# Mutating a helical minibinder against a STAS/SEC14 domain protein

Target, a STAS/SEC14 domain-containing protein from the Bacteroidota/Chlorobiota group: MPYQTFVDPTQRTGFVWLYGEVTSEDLIHANVQLYDDPAWQPGFQELWHGLDIDTLDLDWDTLRDVVEMEEEARSVIGFGRCALVGWRDIDLAMAKAFQAMMASSGREVRLFRDLSEACAWLRLDHLPEFPSVSAP

Starting binder, 66 residues: SRLRRMGEQMARGAEASGNQRDLEALKAFVETGIEIAEERFPDDPELQRETLAILRELERRIRELE

The predicted pose of the binder on its target:
Amino acid sequence: MPYQTFVDPTQRTGFVWLYGEVTSEDLIHANVQLYDDPAWQPGFQELWHGLDIDTLDLDWDTLRDVVEMEEEARSVIGFGRCALVGWRDIDLAMAKAFQAMMASSGREVRLFRDLSEACAWLRLDHLPEFPSVSAP
Amino acid sequence: SRLRRMGEQMARGAEASGNQRDLEALKAFVETGIEIAEERFPDDPELQRETLAILRELERRIRELE
Repeated sequence: MPYQTFVDPTQRTGFVWLYGEVTSEDLIHANVQLYDDPAWQPGFQELWHGLDIDTLDLDWDTLRDVVEMEEEARSVIGFGRCALVGWRDIDLAMAKAFQAMMASSGREVRLFRDLSEACAWLRLDHLPEFPSVSAP
Repeated sequence: SRLRRMGEQMARGAEASGNQRDLEALKAFVETGIEIAEERFPDDPELQRETLAILRELERRIRELE
């Protein structure tokens, strides 16, 4: 499982940590796991930590399905801010396409190269310690 | 190439659906891809030219949809 999720209700934030070999199917499963967390509430913001991804094998049709799934589940997800961290140049074009697609849904998605800028934007005081994420 | 595969998927989707959301996503993909190819692939001019050719063809397909 190349992902872990954690919901911190004190910061009203869901966290997804992606690592290793990640596919679009893994993104769907991570998304479902995040919103199934008992602590998740509509309107919480999201931080997707991708700095430990080794390979990212994306499929556009699957990403379009994610957008449709979010629209169908809007009452569960809400309109919280979403930070995507760790995009690379090859993946940047796809991430920009996804960001453009999400803009029509009213959800603000922003792309960051480093974690500190994402944390500032989401106004986070601390991050969870995932077993692999705590390395400097 | 991965760029060619993804661009083709997005273009076929936008052409089939005709909706503005798909078109805006395709535009963002192509615009960003051209910027990357012109600015960040300077040490492989054959790859850069091939990449730009793919993206410029996608630009023409976008104009057909507008």

The site centred on a hydrophobic patch formed by target W60, L92, A93, M94, A97 and M101, bordered by charged residues such as D59, R64, D89 and D91. The binder met it with helices 1 and 2. Every statement about binding here rests on a computed assessment of a predicted structure, and nothing was measured.

Each mutant was built on, and compared with, the current lead, the best design up to that point. Below, target residues are marked as such; all others are the binder's.

## M6Q and G13R

M6Q and G13R, both in helix 1, raised predicted affinity over the start, and this mutant became the current lead. M6 had rested against target L58 and M94. Q6 kept the latter contact and hydrogen-bonded to target D91 and the L58 backbone. R13 reached further than glycine, forming a salt bridge with target D61 and lying against target R64 despite their like charges. Either mutation could account for the gain.

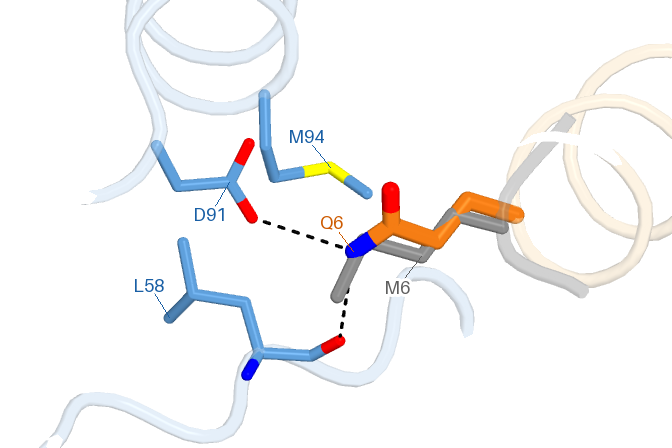
M6Q beside target L58, D91 and M94, with the old side chain gray, the new one orange and target residues blue. These views use one predicted model apiece and draw its polar contacts as dashes; the discussion ignores those that don't recur across predictions.

## E24Q and I36R

Predicted affinity was about the same with E24Q and I36R in helix 2, so the current lead stood. Position 24 only grazed target A100 before and after. R36 packed against target L92 as isoleucine had, presumably through the nonpolar part of its side chain.

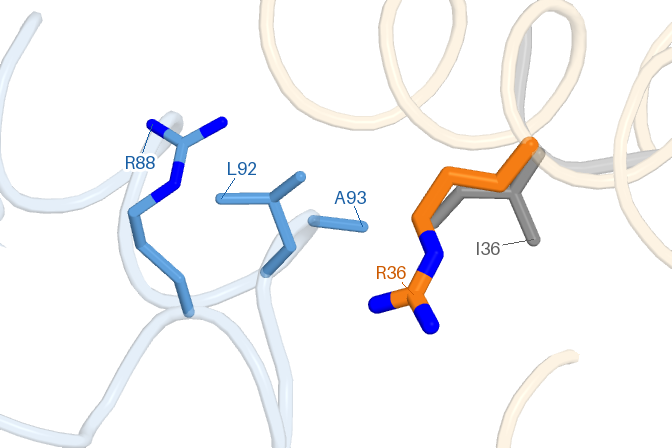
I36R with target R88, L92 and A93.

## F41Y and E64A

F41Y in helix 2 and E64A in helix 3 gave higher predicted affinity, and both were carried forward. Neither position touched the target consistently, before or after, and D22 stopped packing against target R64. The contacts did not explain the improvement.

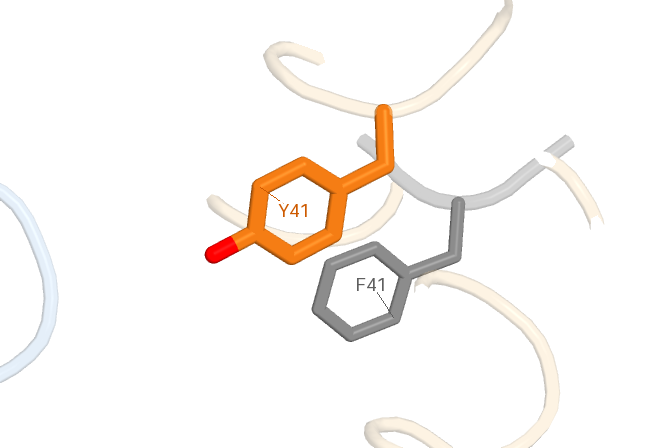
F41Y, with no target residue near enough to draw.

## N19V, R21M, I36V and R40L

With N19V in a loop and R21M, I36V and R40L in helix 2, predicted affinity was far lower, and the mutant was dropped. It could not be placed reliably on the target. In the current lead, R21 and R40 formed salt bridges with target E71 and D89 respectively, and I36 lay against target D89 and L92. Lost charge pairing or the shorter side chain at 36 may have contributed.

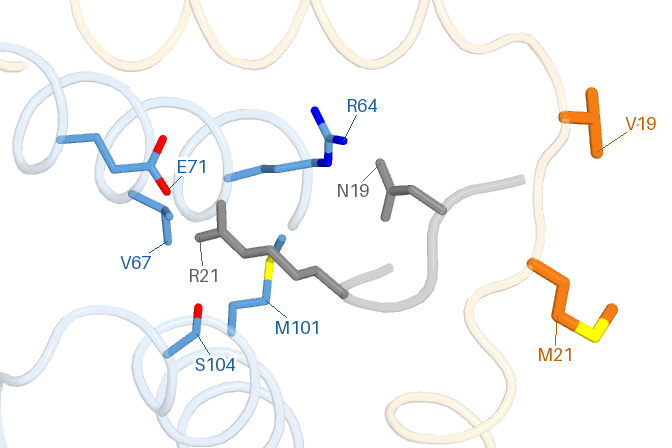
R21M and N19V overlaid on the earlier pose, near target R64, V67, E71 and M101.

## R2Y and Q9A

R2Y and Q9A in helix 1 lowered predicted affinity and were not kept. R2 had paired with target D91, hydrogen-bonded to the target L56 backbone and touched target I90, whereas Y2 simply leaned on target M94. A9 gave up glutamine's hydrogen bonds to target D59 and D61. This acidic edge appeared to prefer polar partners.

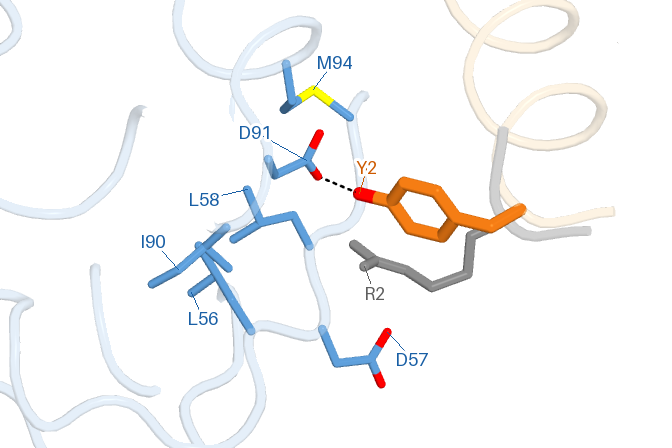
R2Y with target L56, I90, D91 and M94.

## Q9V and R13L

Predicted affinity was lower for Q9V with R13L, leaving the current lead in place. V9 traded the hydrogen bonds to target D59 and D61 for packing against target W60. L13 still lay against target R64 but could not form the salt bridge to target D61. Nonpolar contact apparently did not repay the polar losses.

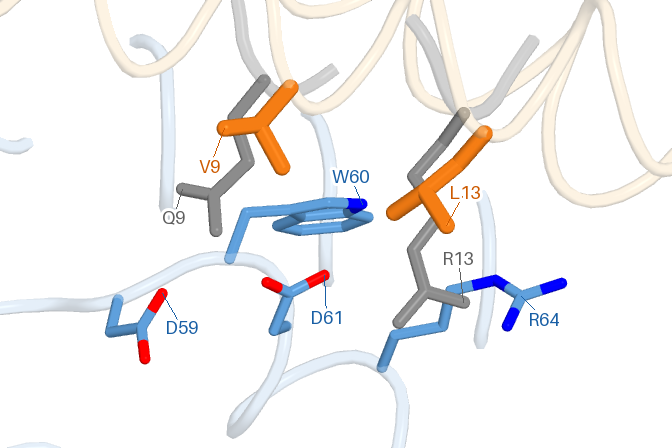
Q9V and R13L with target D59, W60, D61 and R64.

## L3E and R21V

The mutant carrying L3E in helix 1 and R21V in helix 2 had much lower predicted affinity and was discarded. No dependable pose emerged. L3 had only brushed target I90, while R21 had reached target E71 and M101. Valine has neither arginine's length nor its charge, but the new glutamate may also have mattered.

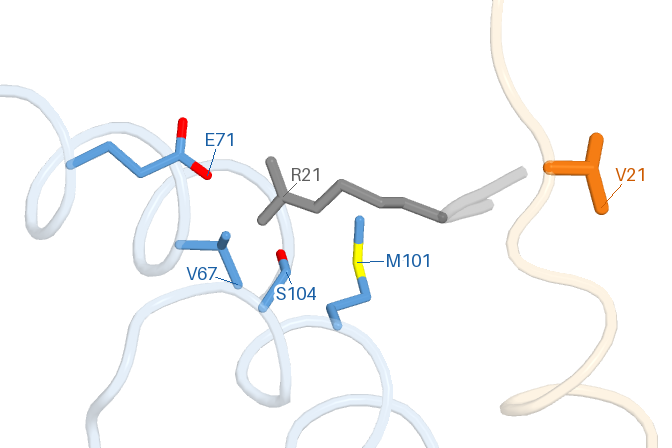
R21V overlaid on the earlier pose, near target V67, E71, M101 and S104.

## Q6E, R21K, D22N and A25V

Together, Q6E, R21K, D22N and A25V sharply lowered predicted affinity, and none was kept. K21 lost the salt bridge to target E71, and N22 the one to target R64. E6 retained a hydrogen bond to the target W60 backbone but brought a negative charge beside target D59. V25 touched the same residues as alanine. No single cause could be separated.

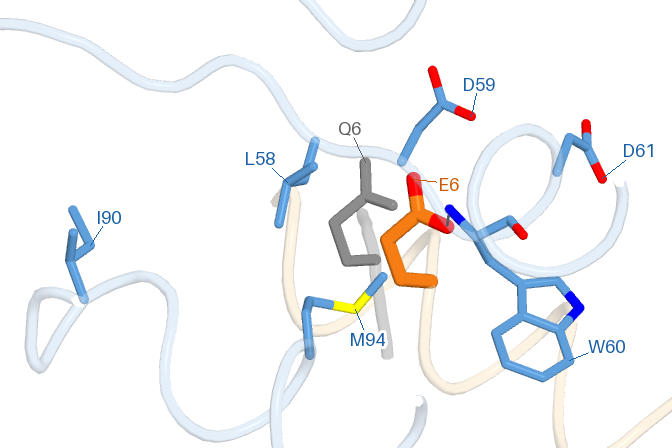
Q6E with target D59, W60, I90 and M94.

## M10Q, N19D, P42K and T51S

Predicted affinity rose with M10Q, N19D, P42K and T51S, making this mutant the current lead. In helix 1, M10 had packed against target W60, M94 and A97. Q10 stayed on the tryptophan and added a hydrogen bond to target R64, while Q6 and Q9 also rearranged around target W60. Loop residues D19 and K42, and S51 in helix 3, made no lasting target contact. Glutamine plausibly suited the border between patch and rim, though it was never tested alone.

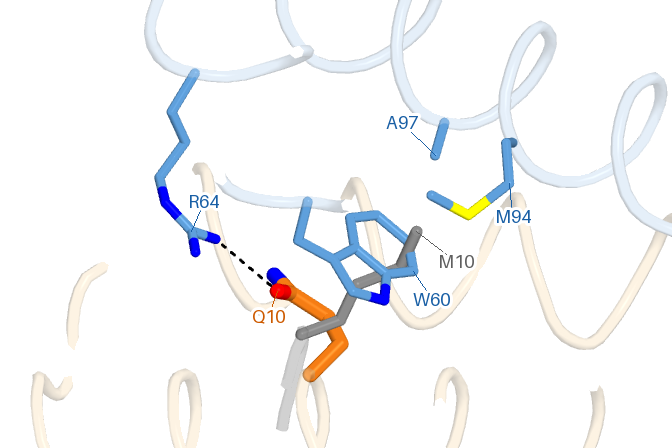
M10Q with target W60, R64, M94 and A97.

## Q6P, R13G, E24K and A25L

Q6P, R13G, E24K and A25L left predicted affinity far lower and were rejected. The binder's placement was uncertain. Q6 had hydrogen-bonded to target W60, R13 had lain against target R64, and A25 had fitted against target A97 and M101. Proline and glycine could both have destabilized helix 1, and leucine may have crowded the patch.

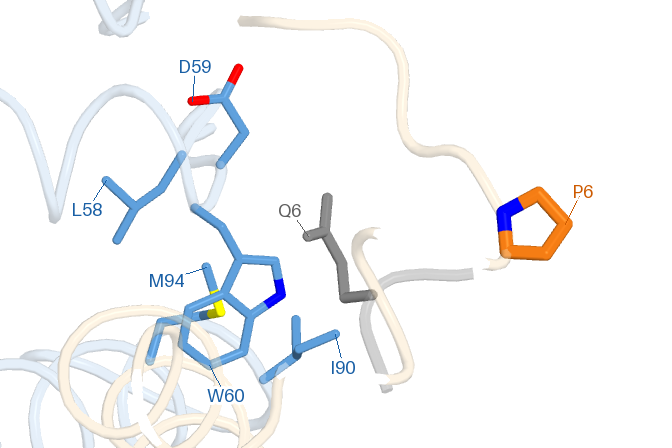
Q6P overlaid on the earlier pose, near target D59, W60 and I90.

## Q6I and F29I

A large fall in predicted affinity followed Q6I and F29I, so the current lead stayed. The model found no convincing pose. From helix 2, F29 had spanned target W60, I90, A93 and M94, a surface that isoleucine probably could not cover. I6 also lacked glutamine's hydrogen-bonding side chain.

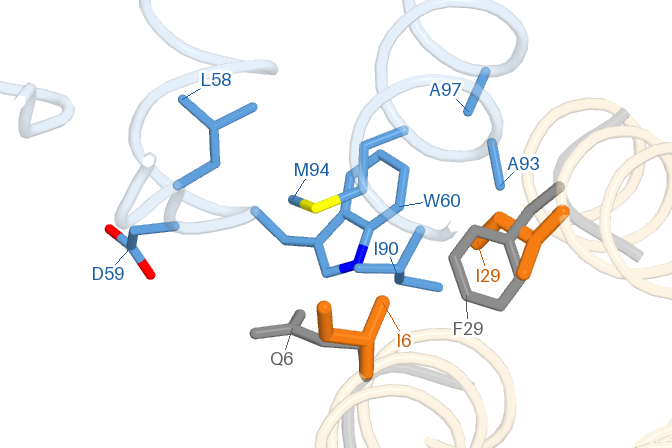
F29I and Q6I with target W60, I90, A93 and M94.

## A25V and F29L

A25V with F29L gave much lower predicted affinity and was set aside. There was no trustworthy pose to inspect. The original residues sat a helical turn apart over the hydrophobic patch, with A25 against target A97 and M101. Both replacements were nonpolar, suggesting that shape mattered as well as hydrophobicity.

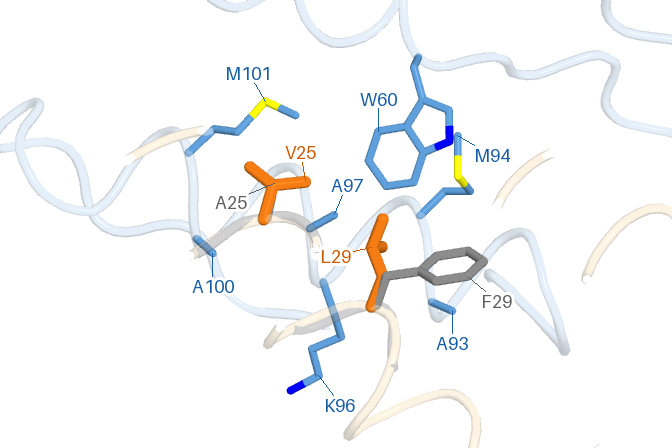
F29L and A25V overlaid on the earlier pose, near target W60, M94, A97 and M101.

## L3F and T32Q

Predicted affinity dropped steeply with L3F and T32Q, and neither was retained. The binding mode was unresolved. L3 had been peripheral, but T32 in helix 2 had nestled against target L92, A93 and K96. The longer glutamine may not have fitted there, although an effect of F3 could not be excluded.

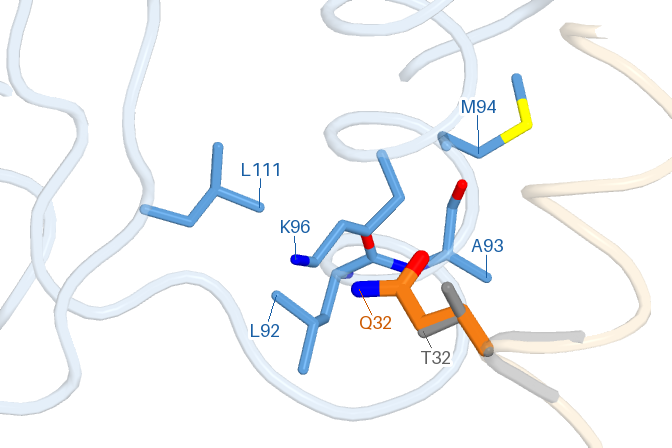
T32Q overlaid on the earlier pose, near target L92, A93 and K96.

## R21Q and A25P

R21Q and A25P left predicted affinity essentially unchanged, and the current lead remained. Q21 lost arginine's contacts with target E71 and M101. P25 kept alanine's packing against target A97 and M101 and also reached target W60. Either the salt bridge from R21 was dispensable, or the compact proline made up for its loss.

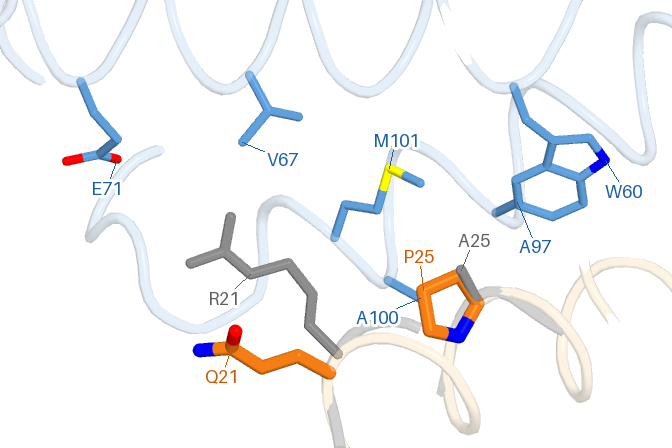
A25P and R21Q with target W60, E71, A97 and M101.

## R13G and I36V

For R13G with I36V, predicted affinity was far lower, and the mutant was abandoned. Its position on the target was unreliable. Glycine removed the side chain that had lain against target R64, and valine shortened the one against target D89 and L92. Both also favor helices less than the residues they replaced, so packing or helix stability may have suffered.

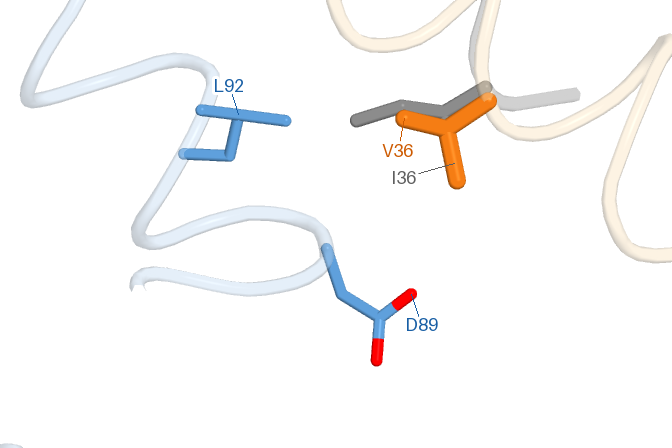
I36V overlaid on the earlier pose, near target D89 and L92.

## Q6E and E24Q

Q6E and E24Q made little difference to predicted affinity and were not adopted. E6 kept its backbone hydrogen bond to target W60 and packed against target D59 and W60 instead of I90. Q24 still only skimmed target A100. Glutamate at 6 thus appeared tolerable in this setting.

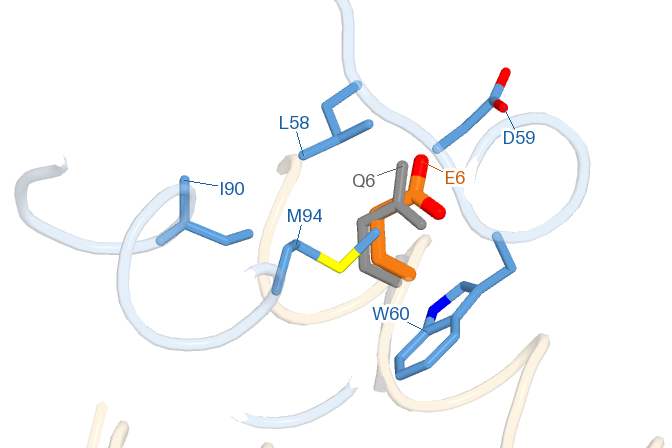
Q6E with target L58, D59, W60 and I90.

## A25S and Y41L

A25S and Y41L in helix 2 greatly lowered predicted affinity, so the current lead held. S25 hydrogen-bonded to the target backbone at A97 and M101, but the binder shifted. R2 lost its hydrogen bond to target L58, and Q6 lost its bonding to target W60. L41 lacked tyrosine's faint contact with target D89. A hydroxyl on the hydrophobic patch may have driven the shift, though Y41L could have contributed.

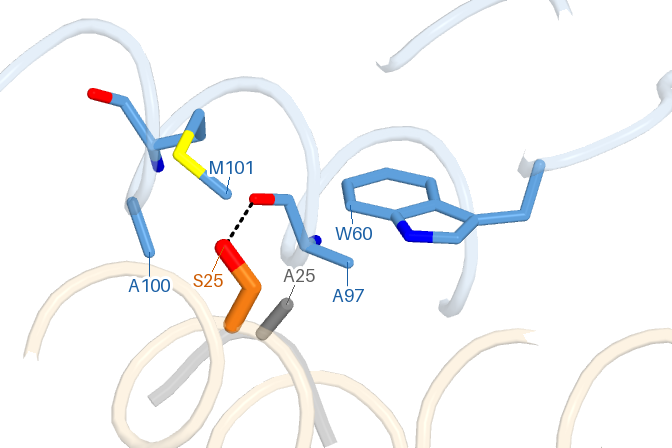
A25S with target W60, A97, A100 and M101.

## Q9V and F29R

Much lower predicted affinity ruled out Q9V with F29R. The mutant had no well-defined pose. Q9 and F29 had both packed against target W60, and replacing the central aromatic ring with a charged group was probably the greater cost.

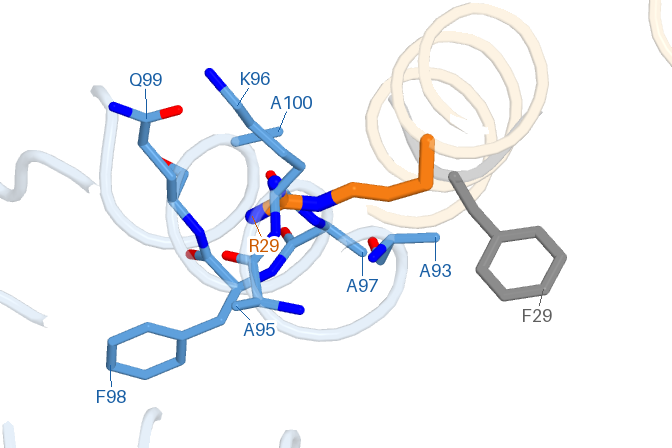
F29R overlaid on the earlier pose, near target A93, K96, A97 and A100.

## R2Y and Q6E

Predicted affinity was far lower with R2Y and Q6E, which were not kept. Y2 rested on target M94, giving up the salt bridge to target D91 and the hydrogen bond to the target L58 backbone. E6 sat near the like-charged target D59, and F29 lost contact with target W60. Since Q6E had been tolerated alongside E24Q, the likely cause was R2Y, alone or combined with the added negative charge.

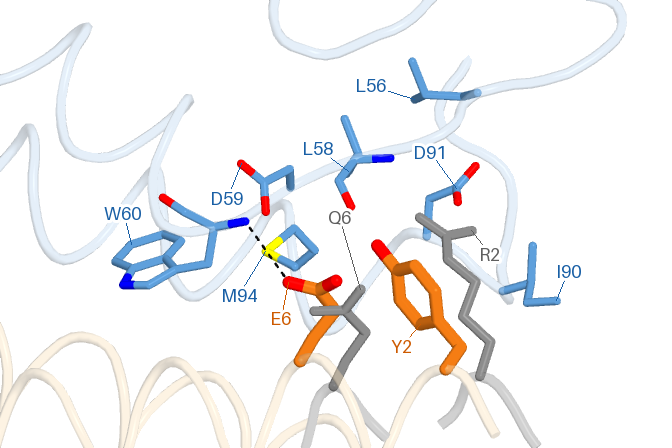
Q6E and R2Y with target L58, D59, W60, D91 and M94.

## The final design

The best design combined M6Q, M10Q, G13R, N19D, F41Y, P42K, T51S and E64A. Its predicted affinity was far higher than the start's, and its interface was modelled with confidence.

Final sequence: SRLRRQGEQQARRAEASGDQRDLEALKAFVETGIEIAEERYKDDPELQRESLAILRELERRIRALE

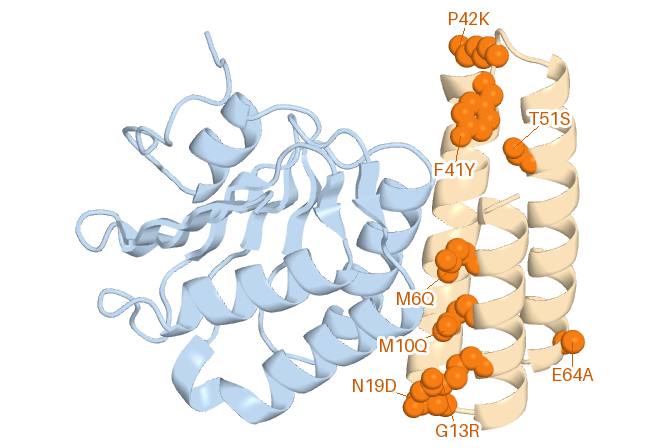
The final complex, with the target pale blue, the binder pale orange and side chains that differ from the start as orange spheres.

## What the predictions favored

On helix 2, the predictions favored a close fit to the hydrophobic patch: aromatic F29 at the centre, a compact nonpolar residue at 25 (alanine, or proline alongside R21Q), and the small T32 against target L92, A93 and K96. Position 36 accepted isoleucine or arginine. R21 paired with target E71, but that pairing was not always required.

On helix 1, they favored long polar side chains along the charged rim: R2 against target D91, glutamines at 6, 9 and 10 around target W60, and R13 alongside target R64.

Because mutations always came in groups, the warnings are inferences. Predicted affinity was lower in mutants that replaced F29, put valine, leucine or serine at 25, lengthened T32 or shortened I36. The predictions likewise argued against tyrosine at 2, proline or isoleucine at 6, nonpolar residues at 9 or 21, and glycine or leucine at 13.